# Tuning a minibinder against a bacterial PALP domain protein

A phenylalanine on a short helix near the target's N terminus was the landmark of this site, with side chains from several parts of the starting binder gathered around it. The target was a bacterial tryptophan synthase beta chain-like PALP domain-containing protein, and the binder was a 94-residue miniprotein. All structures and binding changes described here were computed predictions, and none was measured.

Target sequence: MTPLLRWGNAVLKLELFRPRGAVSDRAPPPADGAELTGNQALSFARHGGELALRGVVTHEMREALRLWGTRIKPRGEPWKPDPAVFARTVGAELVAQLLAPPLFVVCPAGDGAALLGIVSALRQRWPAVRGVTLVAAGEELPDLPRSADLPSEIERVAVTRADAAAARARVARELGLLAGHAGAAAAAWAHEHGGVAIVSGPGEREFTLDVSP

Starting binder: GEFDNIKFWSPEKGFKYDKKLYEKLKKLSLKELIEVAEKNPKYLSAQDFKSLIDYDKLSEEEKEEAFEMYRKLAKIYVESYEEYKEKKAKEKKS

Structure prediction before any mutation:
Amino acid sequence: MTPLLRWGNAVLKLELFRPRGAVSDRAPPPADGAELTGNQALSFARHGGELALRGVVTHEMREALRLWGTRIKPRGEPWKPDPAVFARTVGAELVAQLLAPPLFVVCPAGDGAALLGIVSALRQRWPAVRGVTLVAAGEELPDLPRSADLPSEIERVAVTRADAAAARARVARELGLLAGHAGAAAAAWAHEHGGVAIVSGPGEREFTLDVSP
Amino acid sequence: GEFDNIKFWSPEKGFKYDKKLYEKLKKLSLKELIEVAEKNPKYLSAQDFKSLIDYDKLSEEEKEEAFEMYRKLAKIYVESYEEYKEKKAKEKKS
């Protein structure tokens, strides 16, 4: 089980501790040539494999994919993982680990299937649990698209790049966690509002975003 | 030792070390990997440390040790990054 970390009123589920730093590796690998976000691609990268990329993919993510010998195609079939996979993995872990019902589960929209699976698993025990997703208020970031293809009952909260960067810095300084921008924004939202944040996406792969003019 | 000069990443260069060394590191026990990380904290990122272990197969005690080492590496990385940002800001003002 990946660890929990309490931060004020938030509980952080540290999917950063997955072998490649993202919750997506809990799903079975997609077919070769699938279209993936940067963190999904890192989860499934292998020597001789092929992937297509979508969304914001940093220099560091591309270098990691090159290290693993993964080839990048210009197009692919969008990967649509089954939320049930996440319900029986990370969701089941949260059911076992949590001592009390959370008001919210917050997750960036780039990991929307995981959010759905987790909410489904938690609602079996705590029916009132609410799902919250984060979207970009302007410039997109890894795992933080401008829109979410999720049911209407999942609340949307827009996050600016500046706020995500501030959250990332605060999480690093206060908790010693180097989270990606989207995962850190989820942590900061839960810190303010209470609940469980899904902290996914390795922060070391987002350095170029911190120093970009 | 053969692990004394590990170089996976730095703020200035942003590059990773060779695959053969990485595959050797994957064979280490958690205790051995922690020793390597303690000798190379500036050049072994928290994510690279995590990628070298199978976290799901660790005992609960080992998970705690791995988590504490991860937090140490992450703090060193943040400090290195903050120093790099200050250096770049001063260069732009000169």
């Amino acid at each position: 089980m990946t660890p929990l970390l309490r931060w004020g009123n938030a509980v952080l589920k540290l999917e950063l501790f997955r072998p490649r730093g993202a919750v997506s590796d809990r799903a079975p690998p997609p077919a070769d040539g699938a279209e993936l976000t940067g963190n999904q691609a890192l989860s499934f990268a292998r020597h001789g494999g092929e992937l297509a990329l979508r969304g914001v993919v940093t220099h560091e993510m591309r270098e990691a994919l090159r290290l693993w010998g993964t080839r990048i195609k210009p197009r692919g079939e969008p990967w649509k993982p089954d939320p049930a996979v996440f319900a029986r993995t990370v969701g089941a872990e949260l059911v076992a680990q949590l001592l009390a019902p959370p008001l919210f589960v917050v997750c960036p929209a780039g990991d929307g299937a995981a959010l759905l699976g987790i909410v489904s698993a938690l609602r079996q025990r705590w029916p009132a649990v609410r799902g919250v997703t984060l979207v970009a208020a302007g410039e997109e970031l890894p795992d933080l698209p401008r829109s979410a293809d999720l049911p209407s009952e999942i609340e949307r909260v827009a996050v600016t790049r500046a706020d995500a960067a501030a959250a990332r810095a605060r999480v690093a300084r206060e908790l010693g966690l180097l989270a990606g921008h989207a995962g850190a924004a989820a942590a900061a939202w839960a810190h303010e509002h209470g609940g469980v944040a899904i902290v996914s996406g390795p922060g070391e792969r987002e350095f170029t975003l911190d120093v970009s003019p | 030792g053969e692990f004394d000069n590990i170089k996976f990443w730095s703020p200035e260069k942003g590059f990773k070390y060779d695959k053969k060394l990485y595959e050797k590191l994957k064979k280490l026990s958690l205790k051995e990997l922690i020793e390597v990380a303690e000798k190379n904290p500036k050049y072994l990122s928290a994510q690279d440390f995590k990628s070298l272990i199978d976290y799901d197969k660790l005992s609960e005690e080992e998970k705690e040790e791995a988590f504490e080492m991860y937090r140490k590496l992450a703090k060193i990385y943040v400090e290195s990054y903050e120093e790099y940002k200050e250096k770049k800001a001063k260069e732009k003002k000169s």

That phenylalanine was the target's F17. Along with the target's L177 and L178, it offered a nonpolar surface to the binder's fourth helix, while the third helix met the target's P19, E204 and R205. The far end of the fourth helix reached the target's F207 and V211. Each variant was built on the current lead, the best design up to that point, and compared with it.

## 1. Position 71

The first swap was R to Q at position 71, in the binder's fourth helix, where arginine hydrogen-bonded to the backbone of the target's L175. Carrying it, the modelled complex appeared about as stable as the starting one, which remained the current lead.

Glutamine made the same bond, although binder W9 lost touch with the target's F207. A backbone partner needs no charge, which probably explains why a neutral side chain could stand in.

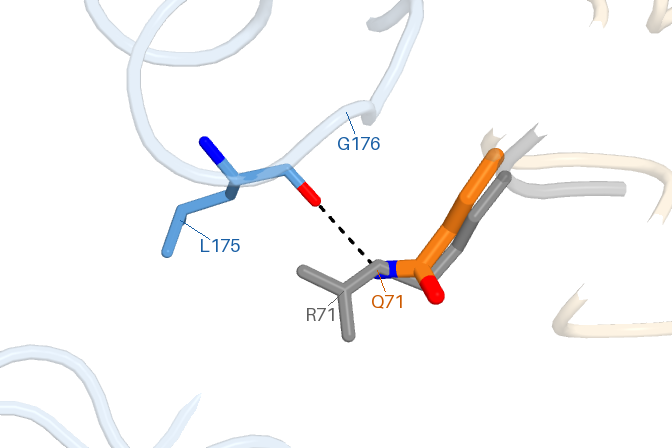
R to Q at position 71 near target L175 and G176, with the old side chain gray, the new one orange and target residues blue. Dashes in these pictures mark polar contacts in a single prediction; the description keeps to bonds found in a majority of the models.

## 2. Position 50

Next came K to M at position 50, in the third helix. Lysine lay against the target's L16 and F17 and hydrogen-bonded to the L16 backbone. This variant was predicted to bind far more strongly and became the current lead.

Methionine kept only the contact with target F17. Elsewhere, binder F15 and Y17 reached the target's L67 and W68, and binder D56 bonded to the backbone of target M1, while some contacts, including binder D48's salt bridge to target R205, disappeared. Lysine's charge was probably costly to bury beside an aromatic ring, whereas methionine offered similar reach without that penalty.

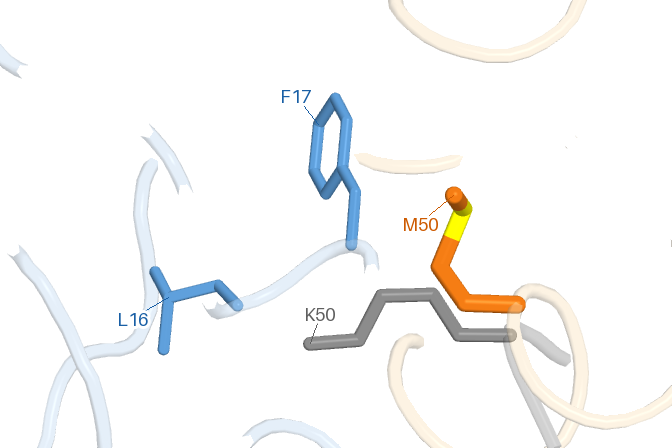
K to M at position 50, with target L16 and F17.

## 3. Positions 67, 70 and 81

This variant combined F to L at position 67, Y to F at position 70 and Y to F at position 81, all in the fourth helix. Binder F67 touched the target's L5, L14, F17 and L177. Binder Y70 touched target F17 and L177 and bonded to the L178 backbone, and binder Y81 rested on target F207 and V211. The predicted outcome for engagement was a large loss, and the swaps were dropped.

The binder shifted on the target. Positions 67 and 70 retained only target F17, while position 81 traded target V211 for D210. A smaller side chain at 67 and a missing hydroxyl at 70 were both plausible causes, but neither was tested alone.

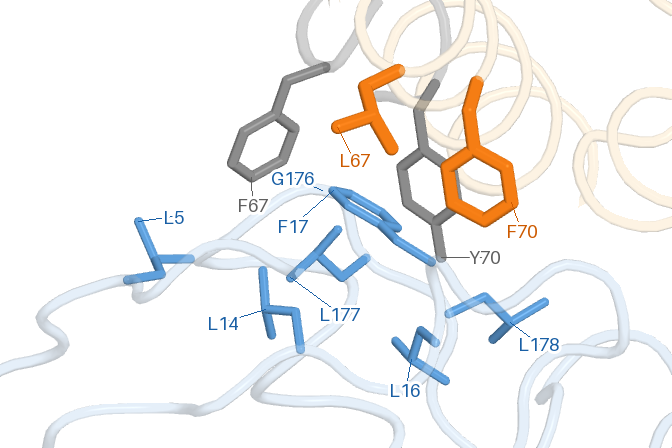
Y to F at position 70 and F to L at position 67, with target L5, L14, F17, L177 and L178.

## 4. Positions 77 and 81

The swaps were Y to F at position 77 and Y to K at position 81. Binder Y77 lay against the target's L178, E204 and F207, and binder Y81 against target F207 and V211. The binder bearing both outperformed the current lead in the prediction and replaced it.

Binder F77 kept target L178 and E204, and K81 kept target F207. Binder F15 moved to the target's E60 and E204, and binder Y17 left target W68 to hydrogen-bond with R205. Shedding a hydroxyl beside a leucine may have helped, as may a positive charge near the target's D210, but the credit could not be divided.

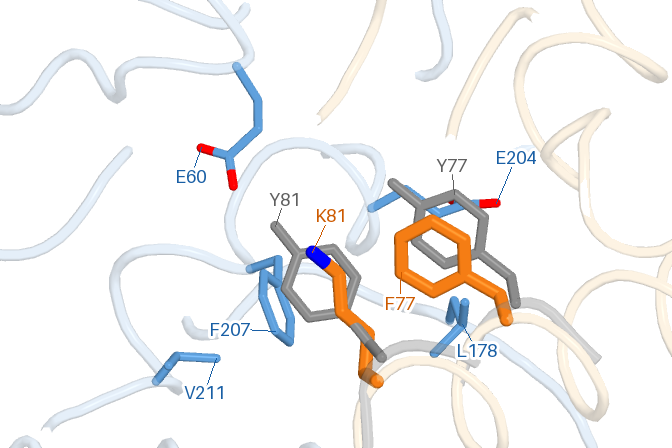
Y to F at position 77 and Y to K at position 81, with target L178, E204, F207 and V211.

## 5. Positions 46 and 74

Two alanines changed, A to R at position 46 and A to L at position 74. The backbone of binder A46, in the third helix, hydrogen-bonded to the target's E204, and binder A74, in the fourth, sat against target L178. The computed effect on engagement was a steep decline, so neither swap was kept.

No reliable placement of the binder emerged. Alanines often mark spots where two surfaces approach closely, and either larger side chain might have held them apart.

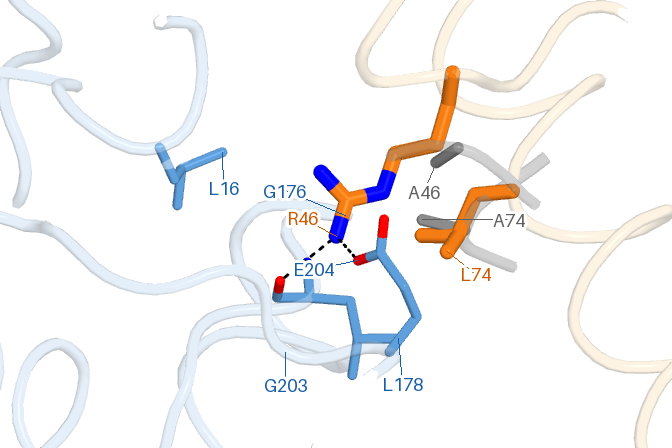
A to R at position 46 and A to L at position 74, with target L16, L178 and E204.

## 6. Positions 56 and 74

This variant paired D to H at position 56 with A to G at position 74. Binder D56, in a loop, formed a salt bridge with the target's R18 and bonded to the backbone of target M1, while binder A74 touched target L178. Following these swaps, the target was expected to be bound much worse, and the current lead stood.

Histidine merely leaned on target M1, and glycine hardly reached target L178. Polar links from binder Y17, D48 and S51 also vanished. Losing the charge pair could have been costly, as could glycine, which removes a methyl group and tends to loosen helices.

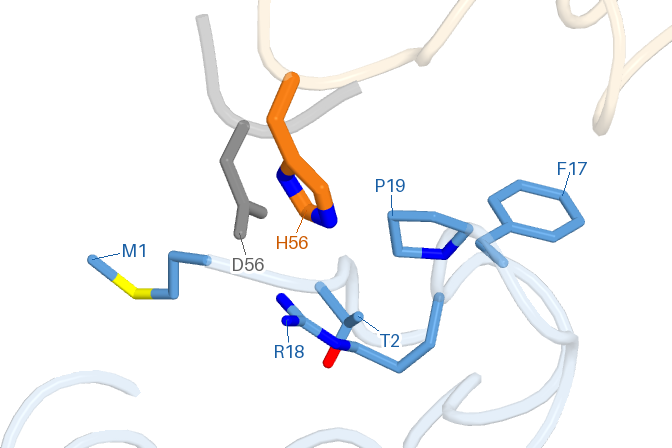
D to H at position 56, with target M1, R18 and P19.

## 7. Position 46

The single swap was A to P at position 46, where the binder's backbone bonded to the target's E204. With proline, the predicted complex appeared about as stable as the current lead's, and alanine stayed.

Proline has no amide hydrogen to donate, and it rested against target E204 instead. Binder S51 also lost its bond to the backbone of target P19. A compact ring near the start of a helix is often tolerated, and its packing may have offset the lost bonding.

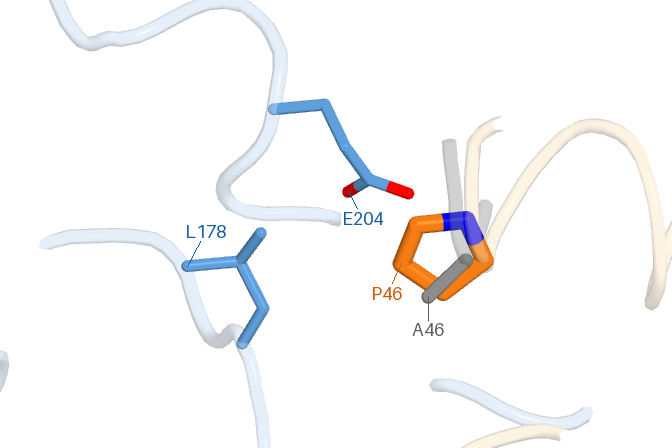
A to P at position 46, with target L178 and E204.

## 8. Positions 55, 67 and 71

The swaps were Y to F at position 55, F to Y at position 67 and R to K at position 71. Binder Y55, in a loop, touched the target's P3 and F17, and binder F67 touched target L14, F17 and L177. Binder R71 bonded to the backbone of target L175 and lay against G176. The variant was predicted to bind about as strongly as the current lead and was not adopted.

Binder F55 moved to target P19, binder Y67 covered target P3 and F17, and binder K71 only grazed the surface. New contacts from binder K19 and Y22 to target L67 may have compensated, as may keeping both aromatic rings.

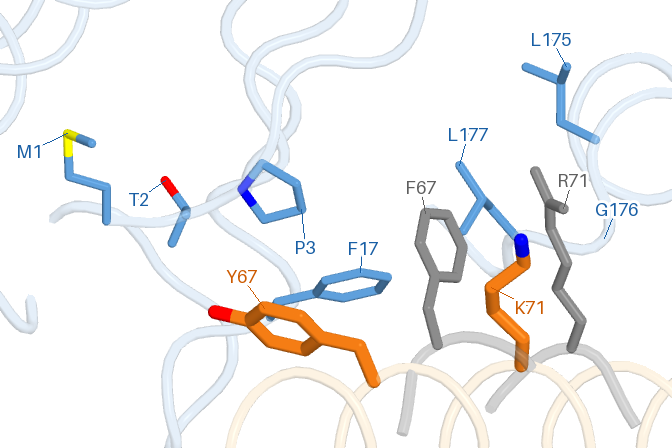
F to Y at position 67 and R to K at position 71, with target P3, F17, L175 and L177.

## 9. Positions 46 and 81

Here A to K at position 46 came with K to F at position 81. Binder A46 made its backbone bond to the target's E204, and binder K81 touched target F207. The computed outcome was a large loss of engagement, and both swaps were discarded.

Locally, the new contacts looked attractive. Binder K46 formed a salt bridge with target E204 and bonded to the L178 backbone, and binder F81 spread over target F207, D210 and V211. However, binder F15, Y17 and S51 all lost contacts. A long side chain at 46 may have disturbed the fit, though phenylalanine at 81 had also featured in an earlier poor variant.

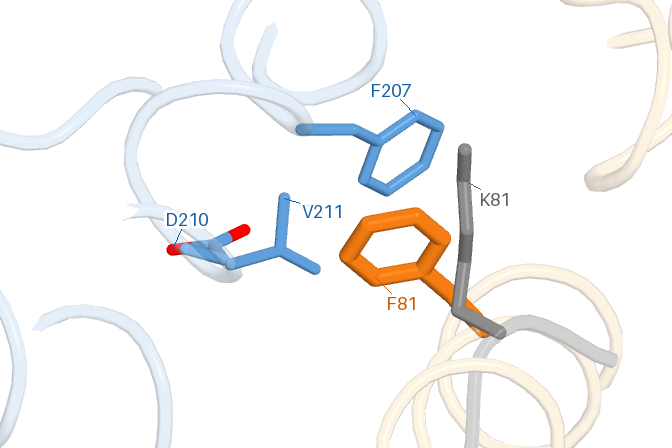
K to F at position 81, with target F207, D210 and V211.

## 10. Positions 45 and 67

The swaps were S to R at position 45 and F to V at position 67. Binder S45, in the loop before the third helix, touched the target's E204, and binder F67 touched target L14, F17 and L177. The binder bearing them underperformed the current lead in the model and was set aside.

Arginine still touched target E204 but brought its charge close to the target's R205. Valine, like leucine before it, reached only target F17. Repulsion and an underfilled hydrophobic patch were both likely contributors.

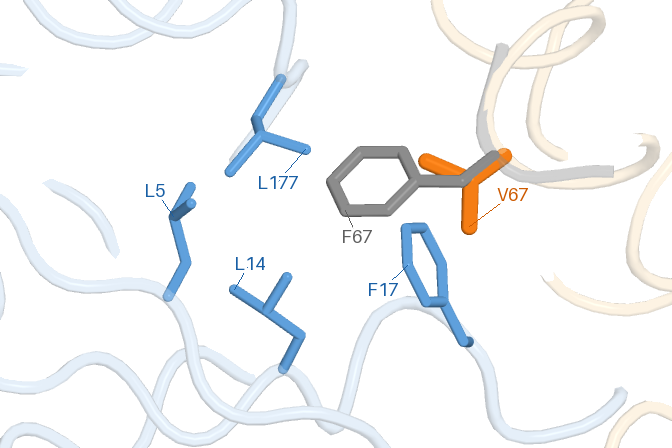
F to V at position 67, with target L5, L14, F17 and L177.

## 11. Positions 45, 64 and 71

This variant carried S to T at position 45, E to K at position 64 and R to Q at position 71. Binder S45 touched the target's E204, binder E64 in the fourth helix had no stable partner on the target, and binder R71 engaged target L175 and G176. The predicted effect on engagement was an improvement, and all three swaps entered the current lead.

The contacts were unchanged and did not explain the gain. Glutamine at 71 had been neutral alone in the starting design, so threonine's extra methyl or the charge reversal at 64 may have mattered, but neither was isolated.

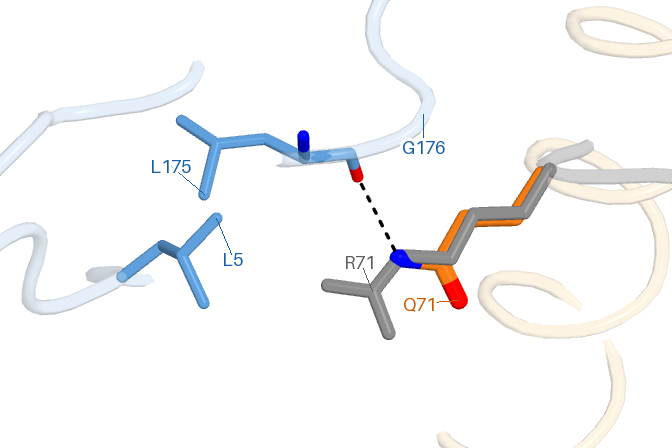
R to Q at position 71, with target L5, L175 and G176.

## 12. Positions 41, 46 and 67

The swaps were P to S at position 41, A to P at position 46 and F to M at position 67. Binder P41, in a loop, made no lasting target contact. Binder A46 bonded to the target's E204, and binder F67 touched target L14, F17 and L177. Following the swaps, the target was expected to be bound about as well as before, and the current lead was retained.

Serine found no partner, proline rested on target E204, and methionine touched target P3 and F17. Like tyrosine, methionine may have had enough reach to find alternative packing, which the shorter leucine and valine had not found.

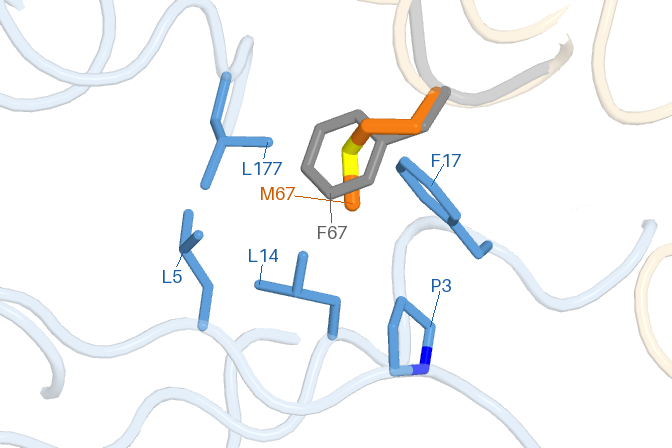
F to M at position 67, with target P3, L14, F17 and L177.

## 13. Positions 17 and 70

Two tyrosines changed, Y to R at position 17 and Y to W at position 70. Binder Y17, in a loop, touched the target's L67 and hydrogen-bonded to target R205. Binder Y70 touched target F17 and L177 and bonded to the L178 backbone. Carrying these swaps, the modelled complex appeared far less stable, and both were rejected.

Arginine moved to target W68. Tryptophan spread across target L16, F17, L177 and L178 but made no hydrogen bond, and binder A46 lost its bond to target E204. Both replacements at 70 had now given up the backbone bond in poor variants, suggesting that the hydroxyl mattered, although other swaps accompanied each.

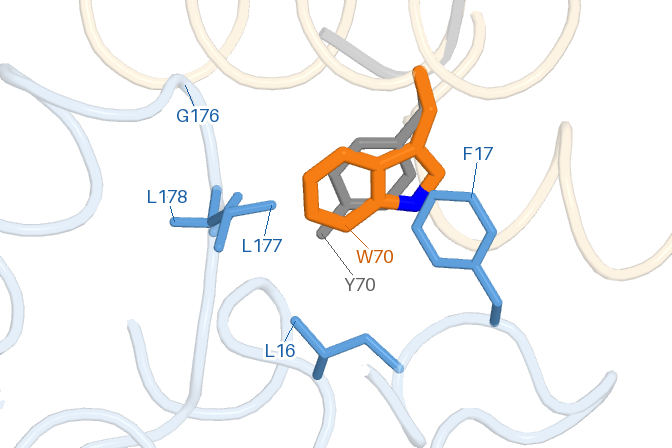
Y to W at position 70, with target L16, F17, L177 and L178.

## 14. Position 82

The lone swap was E to D at position 82, a fourth-helix residue with no consistent target contact. The variant was predicted to bind about as strongly as the current lead, so glutamate stayed.

Aspartate found no partner either. Shortening a side chain outside the interface while keeping its charge presumably changed little for the target.

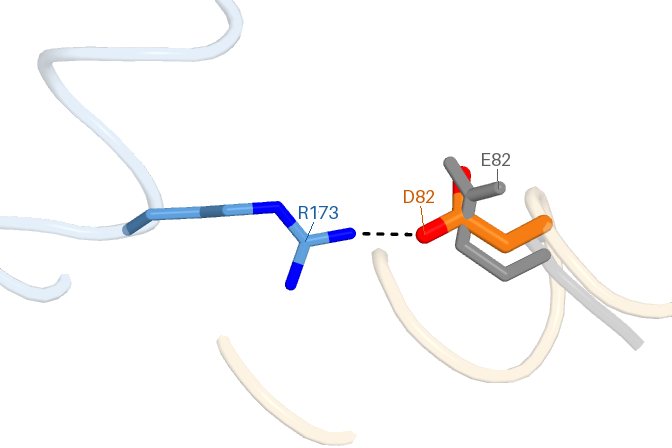
E to D at position 82, with target R173.

## 15. Positions 16 and 77

This variant joined K to R at position 16 with F to L at position 77. Binder K16, in a loop, only brushed the target's L67, while binder F77 lay against target L178, E204 and F207. The predicted outcome for engagement was a loss, and the current lead held.

Arginine made no persistent contact, and leucine kept phenylalanine's partners. Binder T45 gained a hydrogen bond to target E204, but binder A74 lost target L178, and binder F15 and Y17 lost target E204 and R205. Leucine may have supported the surrounding packing less well than a flat ring, though it was not tested alone.

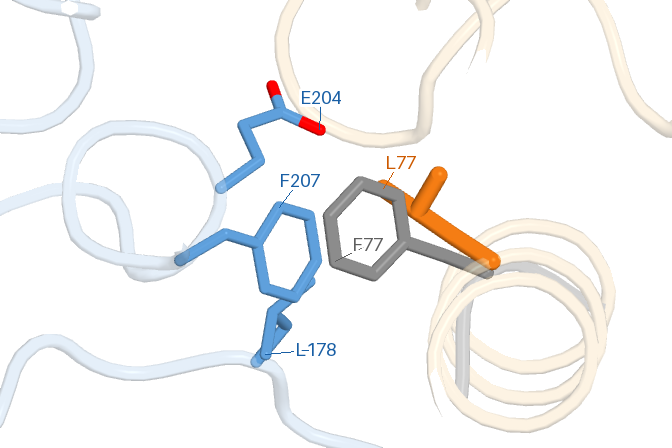
F to L at position 77, with target L178, E204 and F207.

## 16. Positions 46, 67 and 82

The swaps were A to P at position 46, F to M at position 67 and E to D at position 82. Binder A46 bonded to the target's E204, binder F67 touched target L14, F17 and L177, and binder E82 had no regular partner. The binder bearing all three performed much like the current lead in the prediction and did not replace it.

Proline touched target L178 and E204, methionine again reached target P3 and F17, and aspartate stayed free. Binder S51 lost its bond to target P19, as it had in neutral and poor variants alike, so that bond was probably not decisive.

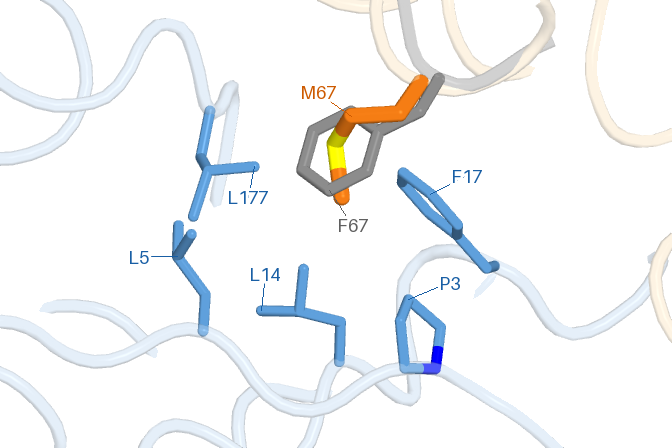
F to M at position 67, with target P3, L14, F17 and L177.

## 17. Positions 46 and 71

Here A to R at position 46 was paired with Q to R at position 71. Binder A46 bonded to the target's E204, and binder Q71 bonded to the backbone of target L175 and touched G176. The computed effect on engagement was a sharp fall, and neither swap was carried forward.

The binder again could not be placed with confidence. Earlier leads had carried arginine at 71 without trouble, so suspicion fell on position 46, where there was probably too little room for it.

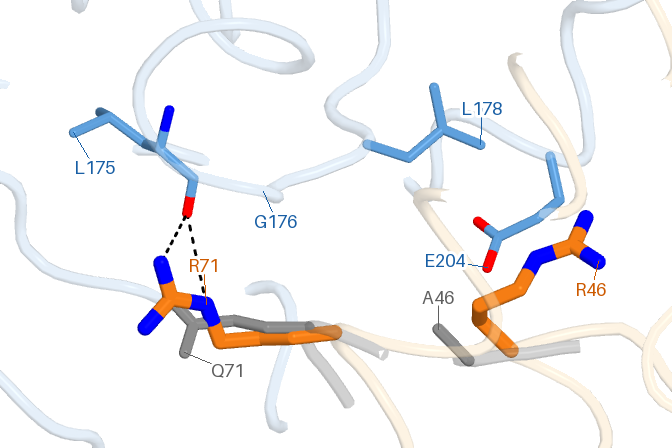
A to R at position 46 and Q to R at position 71, with target L175, G176, L178 and E204.

## 18. Positions 45 and 55

The swaps were T to Y at position 45 and Y to P at position 55. Binder T45 touched the target's E204, and binder Y55 touched target P3 and F17. Following them, the target was expected to be bound far worse, and the current lead was kept.

Tyrosine still met target E204, proline moved to target P19, and binder F15 lost target E204 and R205. Phenylalanine at 55 had made the same move in a neutral variant, so the change of partner alone seemed insufficient. Proline's rigidity, the missing aromatic ring or crowding at 45 could each have contributed.

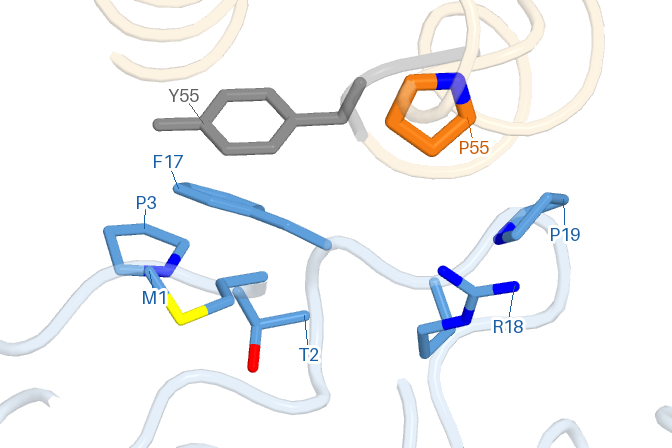
Y to P at position 55, with target P3, F17 and P19.

## What this target wanted from a binder

The best design overall was variant 11, which was predicted to bind far better than the start, with a confidently modelled interface. It carried the new binder residues T45, M50, K64, Q71, F77 and K81.

Final binder: GEFDNIKFWSPEKGFKYDKKLYEKLKKLSLKELIEVAEKNPKYLTAQDFMSLIDYDKLSEEEKKEAFEMYQKLAKIFVESKEEYKEKKAKEKKS

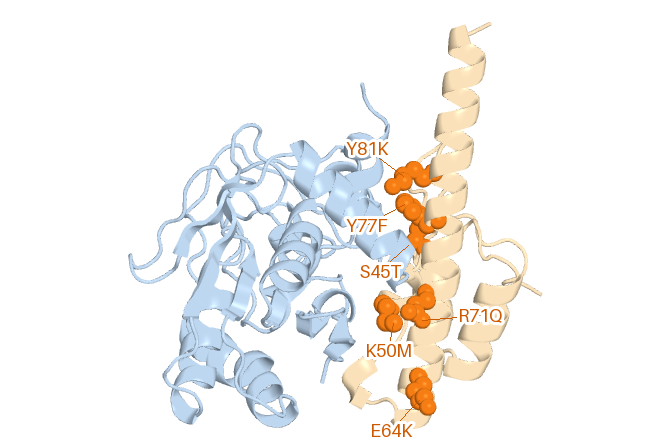
The final complex, with the target pale blue, the binder pale orange and side chains that differ from the start as orange spheres.

The predictions favored a hydrophobic enclosure for the target's F17, built from binder positions 50, 55, 67 and 70. Methionine at 50 was the only gain traced to a single swap. The better designs kept an aromatic ring at 55, phenylalanine at 67 (where methionine and tyrosine appeared tolerable) and tyrosine at 70, whose hydroxyl could reach the target's L178 backbone.

Near the target's L178 and E204, the predictions favored small binder residues: serine or threonine at 45, alanine or proline at 46 and alanine at 74, with phenylalanine at 77 alongside. Polar support came from binder D56 pairing with target R18, binder Y17 bonding to target R205, and glutamine or arginine at 71 bonding to the target's L175 backbone. In the final model, binder K81 lay on target F207 and formed a salt bridge with D210, despite the target's nearby R168.

The clearest thing to avoid was a long, positive side chain at binder position 46. Bulk at 45, shorter branched residues at 67 or 77, proline at 55, phenylalanine at 81 and the replacements tried at 17, 56, 70 and 74 also accompanied weaker predicted binding, although always alongside other swaps.